# Shaping a minibinder for a SocA-like Panacea domain

The target is a bacterial antitoxin SocA-like Panacea domain-containing protein.

Target sequence: MVNVHDVAVYILEKMGPLMAMKLQKLVYYSQAWSLVWDEEPLFSEKIEAWANGPVVPALYNSHRGQFKVSELSEGNSSNLTPTQRETIDEVINFYGDRSSLWLSDLTHKEDPWIDARQGLMLGERGNKEITHAAMAEYYSSL

Starting minibinder: VSGYPAAQIDFLAGVAFYAAAMTVAELARMFGLTPEEVREALAQWYRVLAAFRRERRREERREERR

Computed backbone of the complex, before any changes:
């Protein structure tokens, strides 16, 4: 099974260096649309509802301390199947030109993040999981 | 959006992103800021985000009228 680092490395290869927030958003949407289009997750690492949007903590730990992420110490894009690459490519095509600000605003309006943030104020720390079921339900209805 | 350059907005986003799991002292060290500058950057981010949301809502209302 591929892991989140394989996905992130592929995105960095396609787009070059990215702001950490933007990388995390593209990884998130890659998982969301894999669940909808391919009916399978890309990766099993947990996604959490952090103050400024969805974050995969396992990936966060790999780029912690990097303002702009250009490469990671682990991950291999060769682990992705052609179908998985097609899904990620579509995510890049749709979201890739959007700013970190635009993507942050978008995820704050979507039910998977909102529901995992129940009871929290804007900017308040939280780490509730955004489940595959929540993502599949919301993004399939779009 | 806020009158800030895009590079400044990206900087604020970076500080805010890492603030979810880092202390002010850790952020200050990482970004080469004082603790006061970290707190100001976080405040600026949420002001920028609020302004962006207001602009997006105005655009949505204009489109609904068409």
């Amino acid at each position: 099974m591929v892991n989140v680092h394989d996905v992130a490395v592929y995105i960095l290869e396609k787009m070059g260096p990215l702001m950490a927030m933007k990388l995390q958003k593209l990884v998130y949407y890659s998982q969301a649309w894999s669940l909808v289009w391919d009916e399978e997750p890309l990766f099993s690492e947990k996604i959490e509802a952090w103050a400024n949007g969805p974050v995969v903590p396992a990936l966060y730990n790999s780029h912690r301390g990097q303002f702009k992420v250009s490469e990671l110490s682990e991950g291999n894009s060769s682990n992705l199947t052609p179908t998985q690459r097609e899904t990620i490519d579509e995510v890049i095509n749709f979201y890739g030109d959007r700013s970190s600000l635009w993507l942050s605003d978008l995820t704050h309006k979507e039910d998977p993040w909102i529901d995992a943030r129940q009871g929290l104020m804007l900017g308040e720390r939280g780490n509730k999981e955004i489940t595959h079921a929540a993502m599949a339900e919301y993004y399939s209805s779009l | 959006v806020s009158g800030y350059p895009a590079a400044q907005i990206d900087f604020l986003a970076g500080v805010a992103f890492y603030a979810a799991a880092m202390t002010v002292a850790e952020l200050a060290r990482m970004f080469g800021l004082t603790p006061e500058e970290v707190r100001e950057a976080l405040a600026q981010w949420y002001r920028v985000l609020a302004a962006f949301r207001r602009e997006r809502r105005r655009e949505e209302r204009r489109e609904e009228r068409r």

Every structure and outcome here is a computed prediction, with nothing measured in a lab.

## Binder helix 3 and the target's L101 patch

Is a binder carrying R47E, A51E and F52E predicted to bind worse than the starting design? No, it does better and becomes the parent for the next trial. Binder positions 47 and 51 make no lasting contact before or after. E52 keeps the phenylalanine's contacts with target L101 and D105 but gives up target W102, which binder R56 now packs against and hydrogen-bonds through the target backbone. That exchange may outweigh placing an acid near D105.

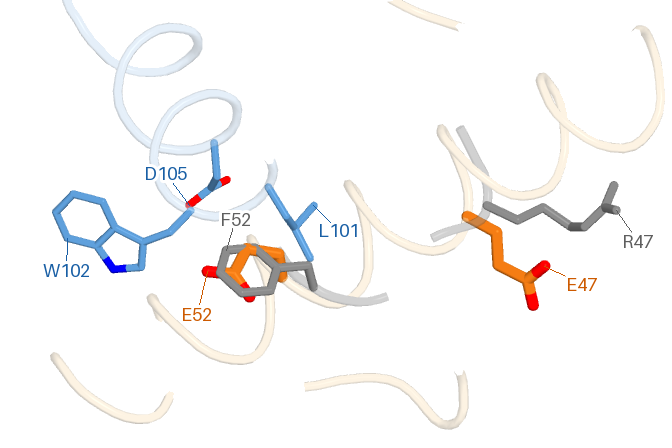
F52E and R47E with target L101, W102 and D105, showing old side chains in gray, new ones in orange and target residues in blue. These views use one predicted model apiece and draw its polar contacts as dashes; the description keeps to bonds found in a majority of the models.

Do A19E and L49E raise, lower or preserve predicted binding? They lower it sharply, leaving no reliable placement for the binder. In the parent, A19 makes a backbone hydrogen bond to target R125, and L49 rests against target L101, S104, D105 and H108. Swapping that leucine for a charge beside D105 is plausibly costly, though A19E may contribute.

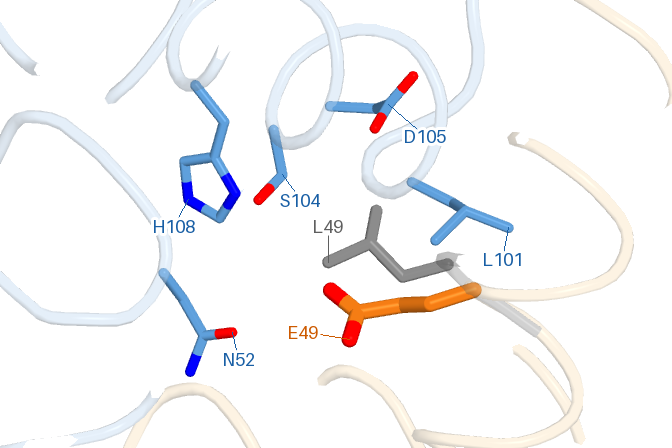
L49E with target L101, S104, D105 and H108.

## Helix 1 and the contacts around it

How do I9V, D10Y and A21E change modelled binding? They erode it severely. Binder V9 still meets target L101, but Y10 loses the aspartate's contact with target M19, and binder A13 leaves target M21. Binder E21 sits against target W50 and Y60 as the alanine did, and those aromatic surroundings probably suit a carboxylate poorly.

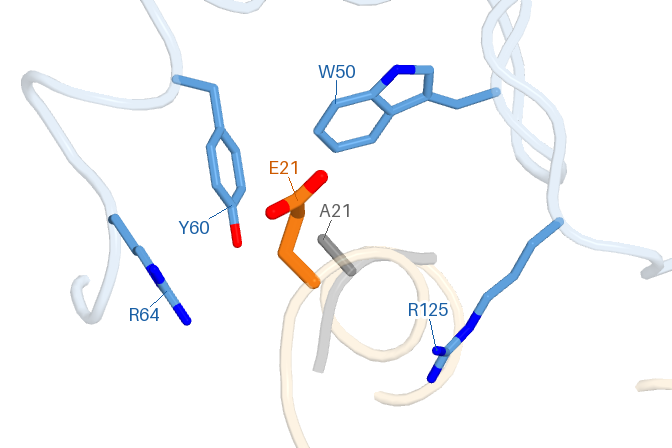
A21E with target W50, Y60, R64 and R125.

Is the variant with A16Y, Y18T and R53W expected to bind worse than the parent? Yes, far worse, and its position becomes uncertain. The parent's Y18 lies against target A20, Y60, R64 and Q66 and hydrogen-bonds to H63 and Q66, a reach threonine is unlikely to match. Tyrosine may also crowd binder position 16, whose backbone bonds to target N52. The parent's R53 only grazes target D105.

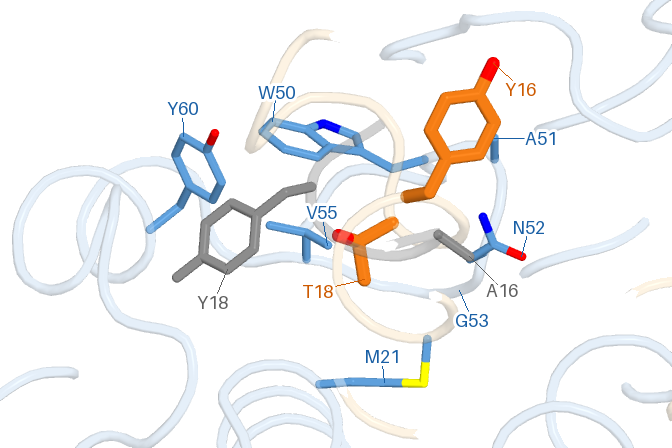
Y18T and A16Y laid onto the parent's pose, with target M21, W50, N52 and Y60.

Do A19T and R56P strengthen, weaken or maintain predicted binding? They weaken it. Binder T19 keeps the backbone bond to target R125, but P56 loses the arginine's salt bridge to target D105 and its contacts with W102, L106 and K109. Proline may also distort helix 3. Farther away, binder E26 loses its salt bridge to target R64.

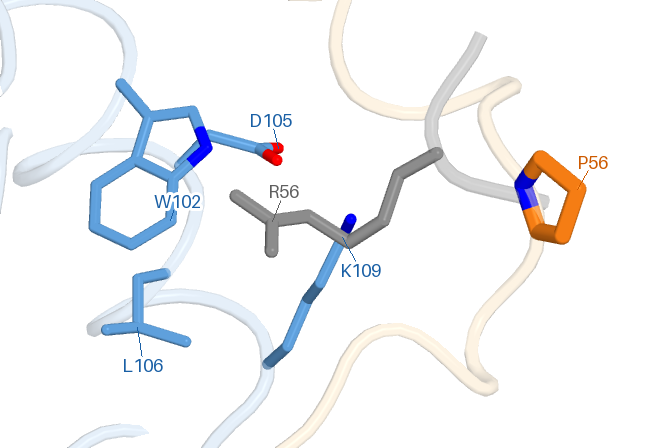
R56P with target W102, D105, L106 and K109.

What do D10Y and A21Y do to computed binding? They cut it drastically, and no dependable complex emerges. The parent's small A21 fits against target W50 and Y60, where there may be too little room for either tyrosine or glutamate. Both of those variants also carry D10Y, however, so the blame cannot be separated.

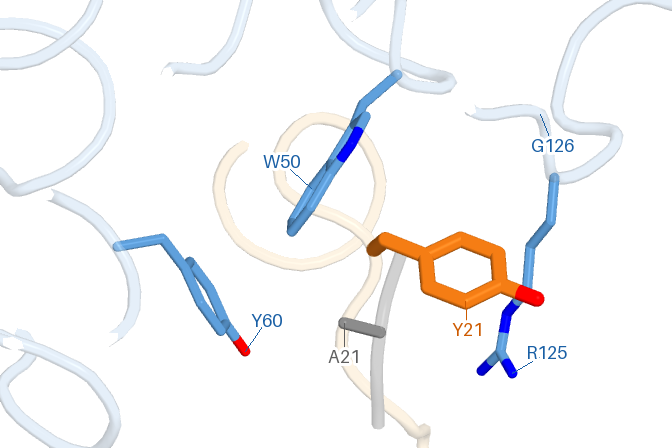
A21Y laid onto the parent's pose, with target W50, Y60 and R125.

## The target loops around G65 and R125

Is the I9V and M30L variant predicted to bind worse than the parent? No, it is about equivalent, and the parent stays. Valine at binder position 9 touches target L101 just as isoleucine does. On binder helix 2, L30 keeps the methionine's contact with target G65 but drops Q66. Both sites seem to tolerate these similar hydrophobic side chains.

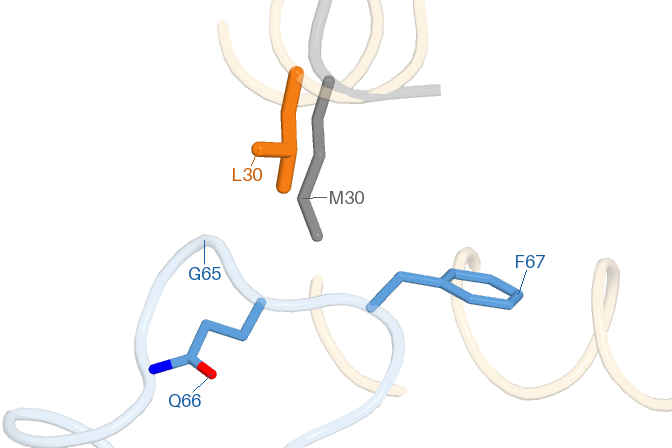
M30L with target G65, Q66 and F67.

Do A20D and T23D raise, lower or preserve modelled binding? They preserve it, and the pair is not carried forward. Binder D20 retains the alanine's packing with target W50 and backbone bond to R125, while adding a hydrogen bond to the backbone of target A51. Binder loop position 23 only brushes R125 either way. The added bond brings no evident net gain.

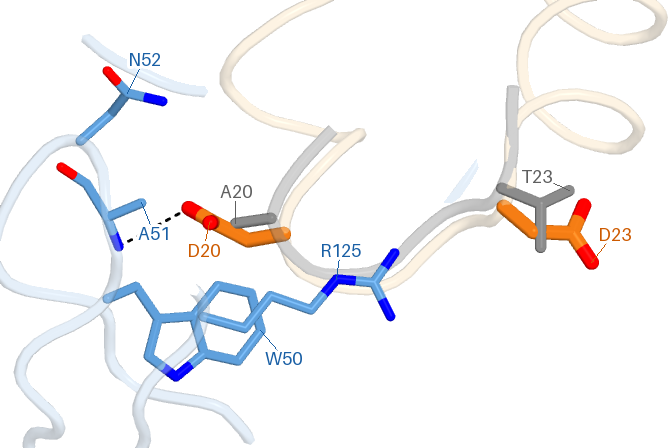
A20D and T23D with target W50, A51, N52 and R125.

## The aromatic pair on helix 1

How do D10Y and Y18Q affect predicted binding? They damage it heavily, leaving the binder without a trustworthy position. Glutamine can form hydrogen bonds, but it lacks the ring that the parent's Y18 lays against target Y60 and R64. That reading also fits the Y18T variant, although D10Y, which replaces a contact with target M19, again clouds the cause.

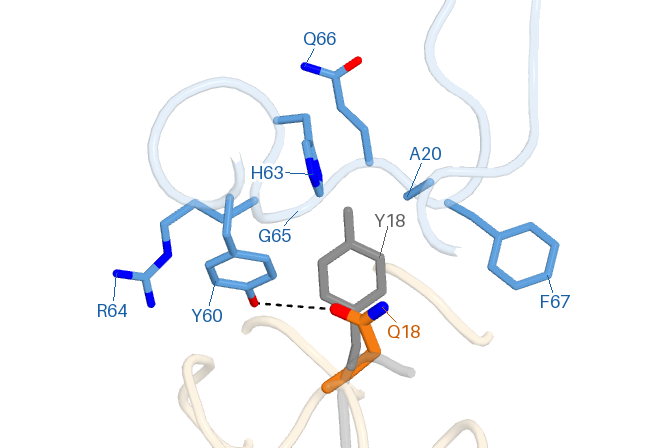
Y18Q with target A20, Y60, H63, R64 and Q66.

Is a binder with F17W, E52G and R53D expected to bind worse than the parent? Yes, much worse, with no convincing docked arrangement. The parent's F17 nestles among target A20, M21, Q24, V55, Y60 and H63, where tryptophan may be too large. Glycine could also loosen helix 3, and R53D adds an acid near target D105.

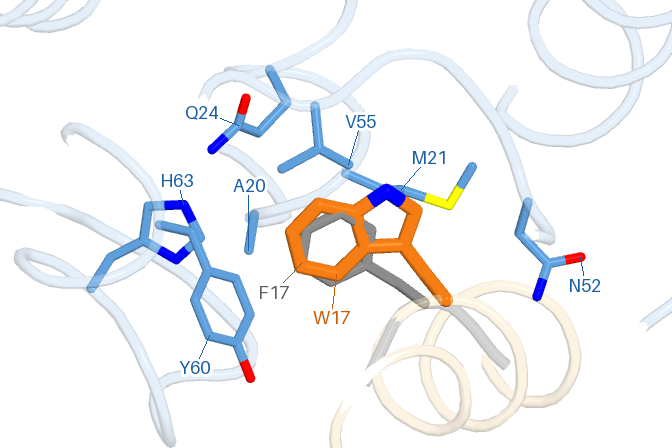
F17W with target A20, M21, Q24, V55, Y60 and H63.

## The middle of helix 3

Do M30A and L49G increase, reduce or maintain computed binding? They reduce it. Binder A30 no longer reaches target G65 and Q66, while G49 only skims target L101 and loses S104, D105 and H108. Binder M22 and E26 also part from target R64. Lost packing is a likely explanation, perhaps compounded by glycine's flexibility.

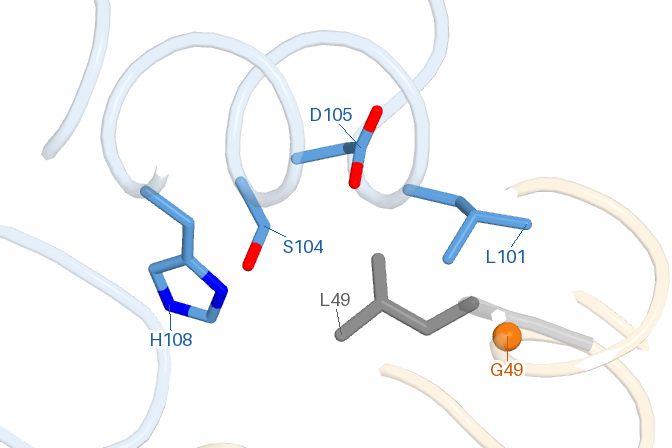
L49G with target L101, S104, D105 and H108.

How do I9V and E52F change predicted binding? They erode it. Binder V9 keeps its contact with target L101. The restored F52 regains target W102, while binder R56 loses its hydrogen bond to that residue's backbone. Since I9V is tolerated alongside M30L, E52F is the likelier cause, suggesting that glutamate here lets R56 settle more favorably.

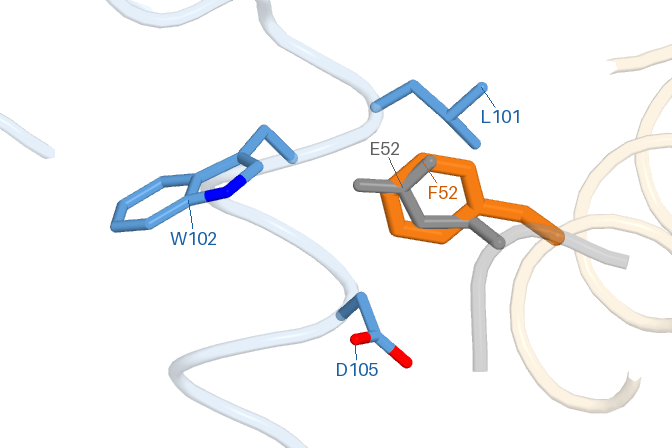
E52F with target L101, W102 and D105.

Is the T23D and V48A variant modelled as a weaker binder than the parent? No, it is stronger and becomes the new parent. Binder position 23 still hardly meets target R125, and A48 keeps the valine's contact with target L101. Binder W45 gains packing with target N52, as does binder E52 with target W102. The smaller alanine may let helix 3 seat better, but neither substitution is tested alone.

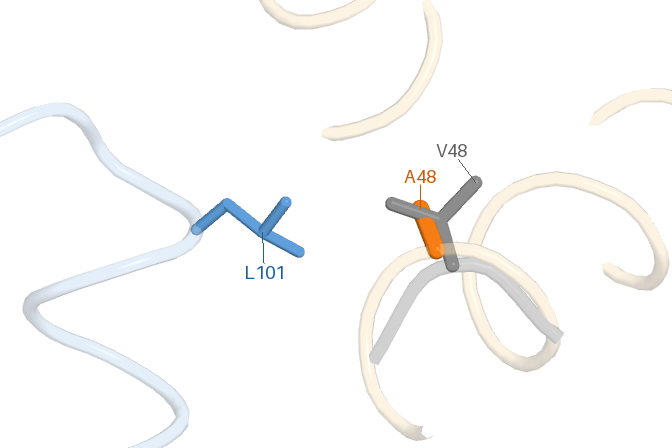
V48A with target L101.

## The binder's loop and helix 2

Do D23H and A28E raise, lower or preserve predicted binding? They raise it, and both pass into the parent. Binder H23 only grazes target R125, as the aspartate did, and position 28 has no lasting contact in either form. Elsewhere, binder Y18, F31 and Y46 gain packing with target H63, Q66 and G123 respectively, while other contacts disappear. The substituted residues' own contacts do not explain the gain.

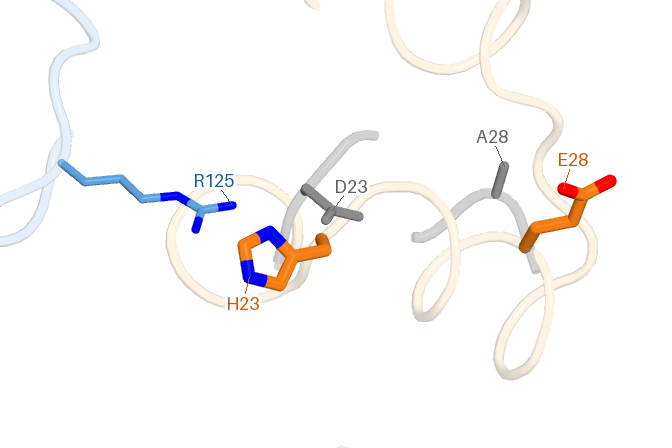
D23H and A28E with target R125.

## Aromatic contacts near target N52 and H63

What do Y46S and A48F do to expected binding? They weaken it greatly, and the binder cannot be placed reliably. The parent's Y46 hydrogen-bonds to target N52 and leans on L122 and G123, which serine is probably too short to do. Phenylalanine may also crowd target L101, where both valine and alanine fit.

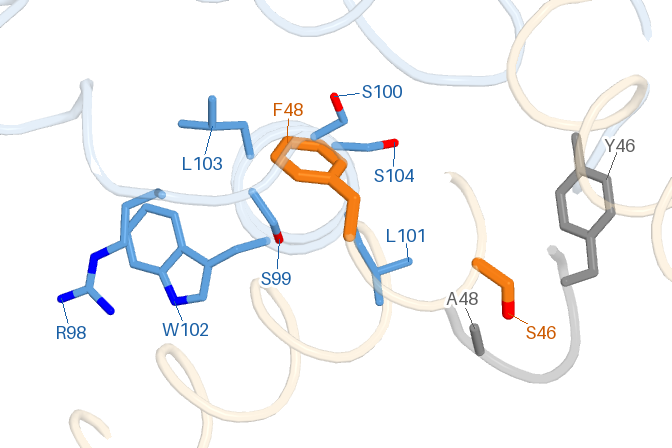
Y46S and A48F laid onto the parent's pose, with target S100, L101, W102 and S104.

Is the Y18K and W45L variant predicted to bind worse than the parent? Yes, far worse, with no clear binding mode. Lysine, like threonine and glutamine, removes the ring at binder position 18. The parent's W45 packs against target M21, N52, L101 and S104 and hydrogen-bonds to N52, whereas leucine is smaller and has no side-chain donor. Either loss could be responsible.

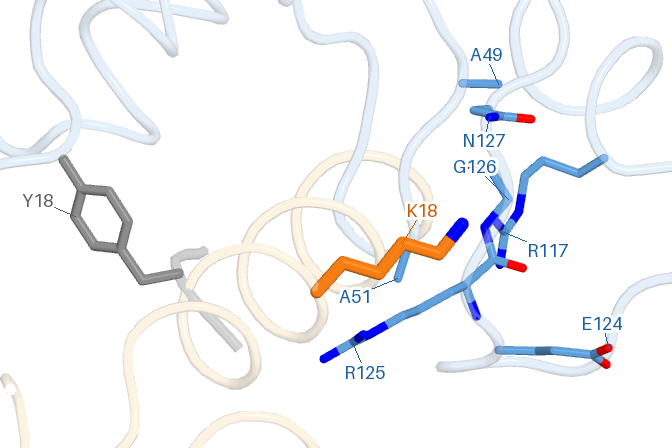
Y18K laid onto the parent's pose, with target A49, A51, R117, E124 and R125.

## What this target wants from a binder

The best design carries T23H, A28E, R47E, V48A, A51E and F52E. It is predicted to bind far better than the start, with a confidently modelled interface.

Final sequence: VSGYPAAQIDFLAGVAFYAAAMHVAELERMFGLTPEEVREALAQWYEALAEERRERRREERREERR

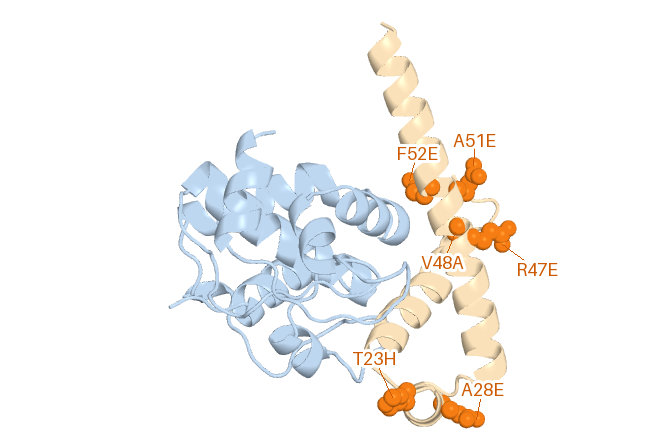
The final complex, with the target in pale blue, the binder in pale orange and side chains that differ from the start as orange spheres.

The predictions favor keeping an aromatic core, although these residues change only alongside others. Binder F17 and Y18 cover the surface around target Y60 and H63, with the tyrosine adding hydrogen bonds, while binder W45 and Y46 both bond to target N52. Alanine appears to suit binder positions 16 and 21, near the backbone bonds to target N52 and R125.

Along binder helix 3, the favored combination is a small A48 and a hydrophobic L49 against target L101, glutamate over phenylalanine at 52, and R56 reaching target W102 and D105. Binder positions 9 and 30 accept similar hydrophobic residues, and 20 and 23 accept polar ones.

The predictions argue against removing or enlarging the core aromatics, putting tyrosine at binder position 10, or adding bulk at 16, 21 or 48. They also disfavor designs with acids at 21 or 49, or with glycine or proline on the binding face of helix 3.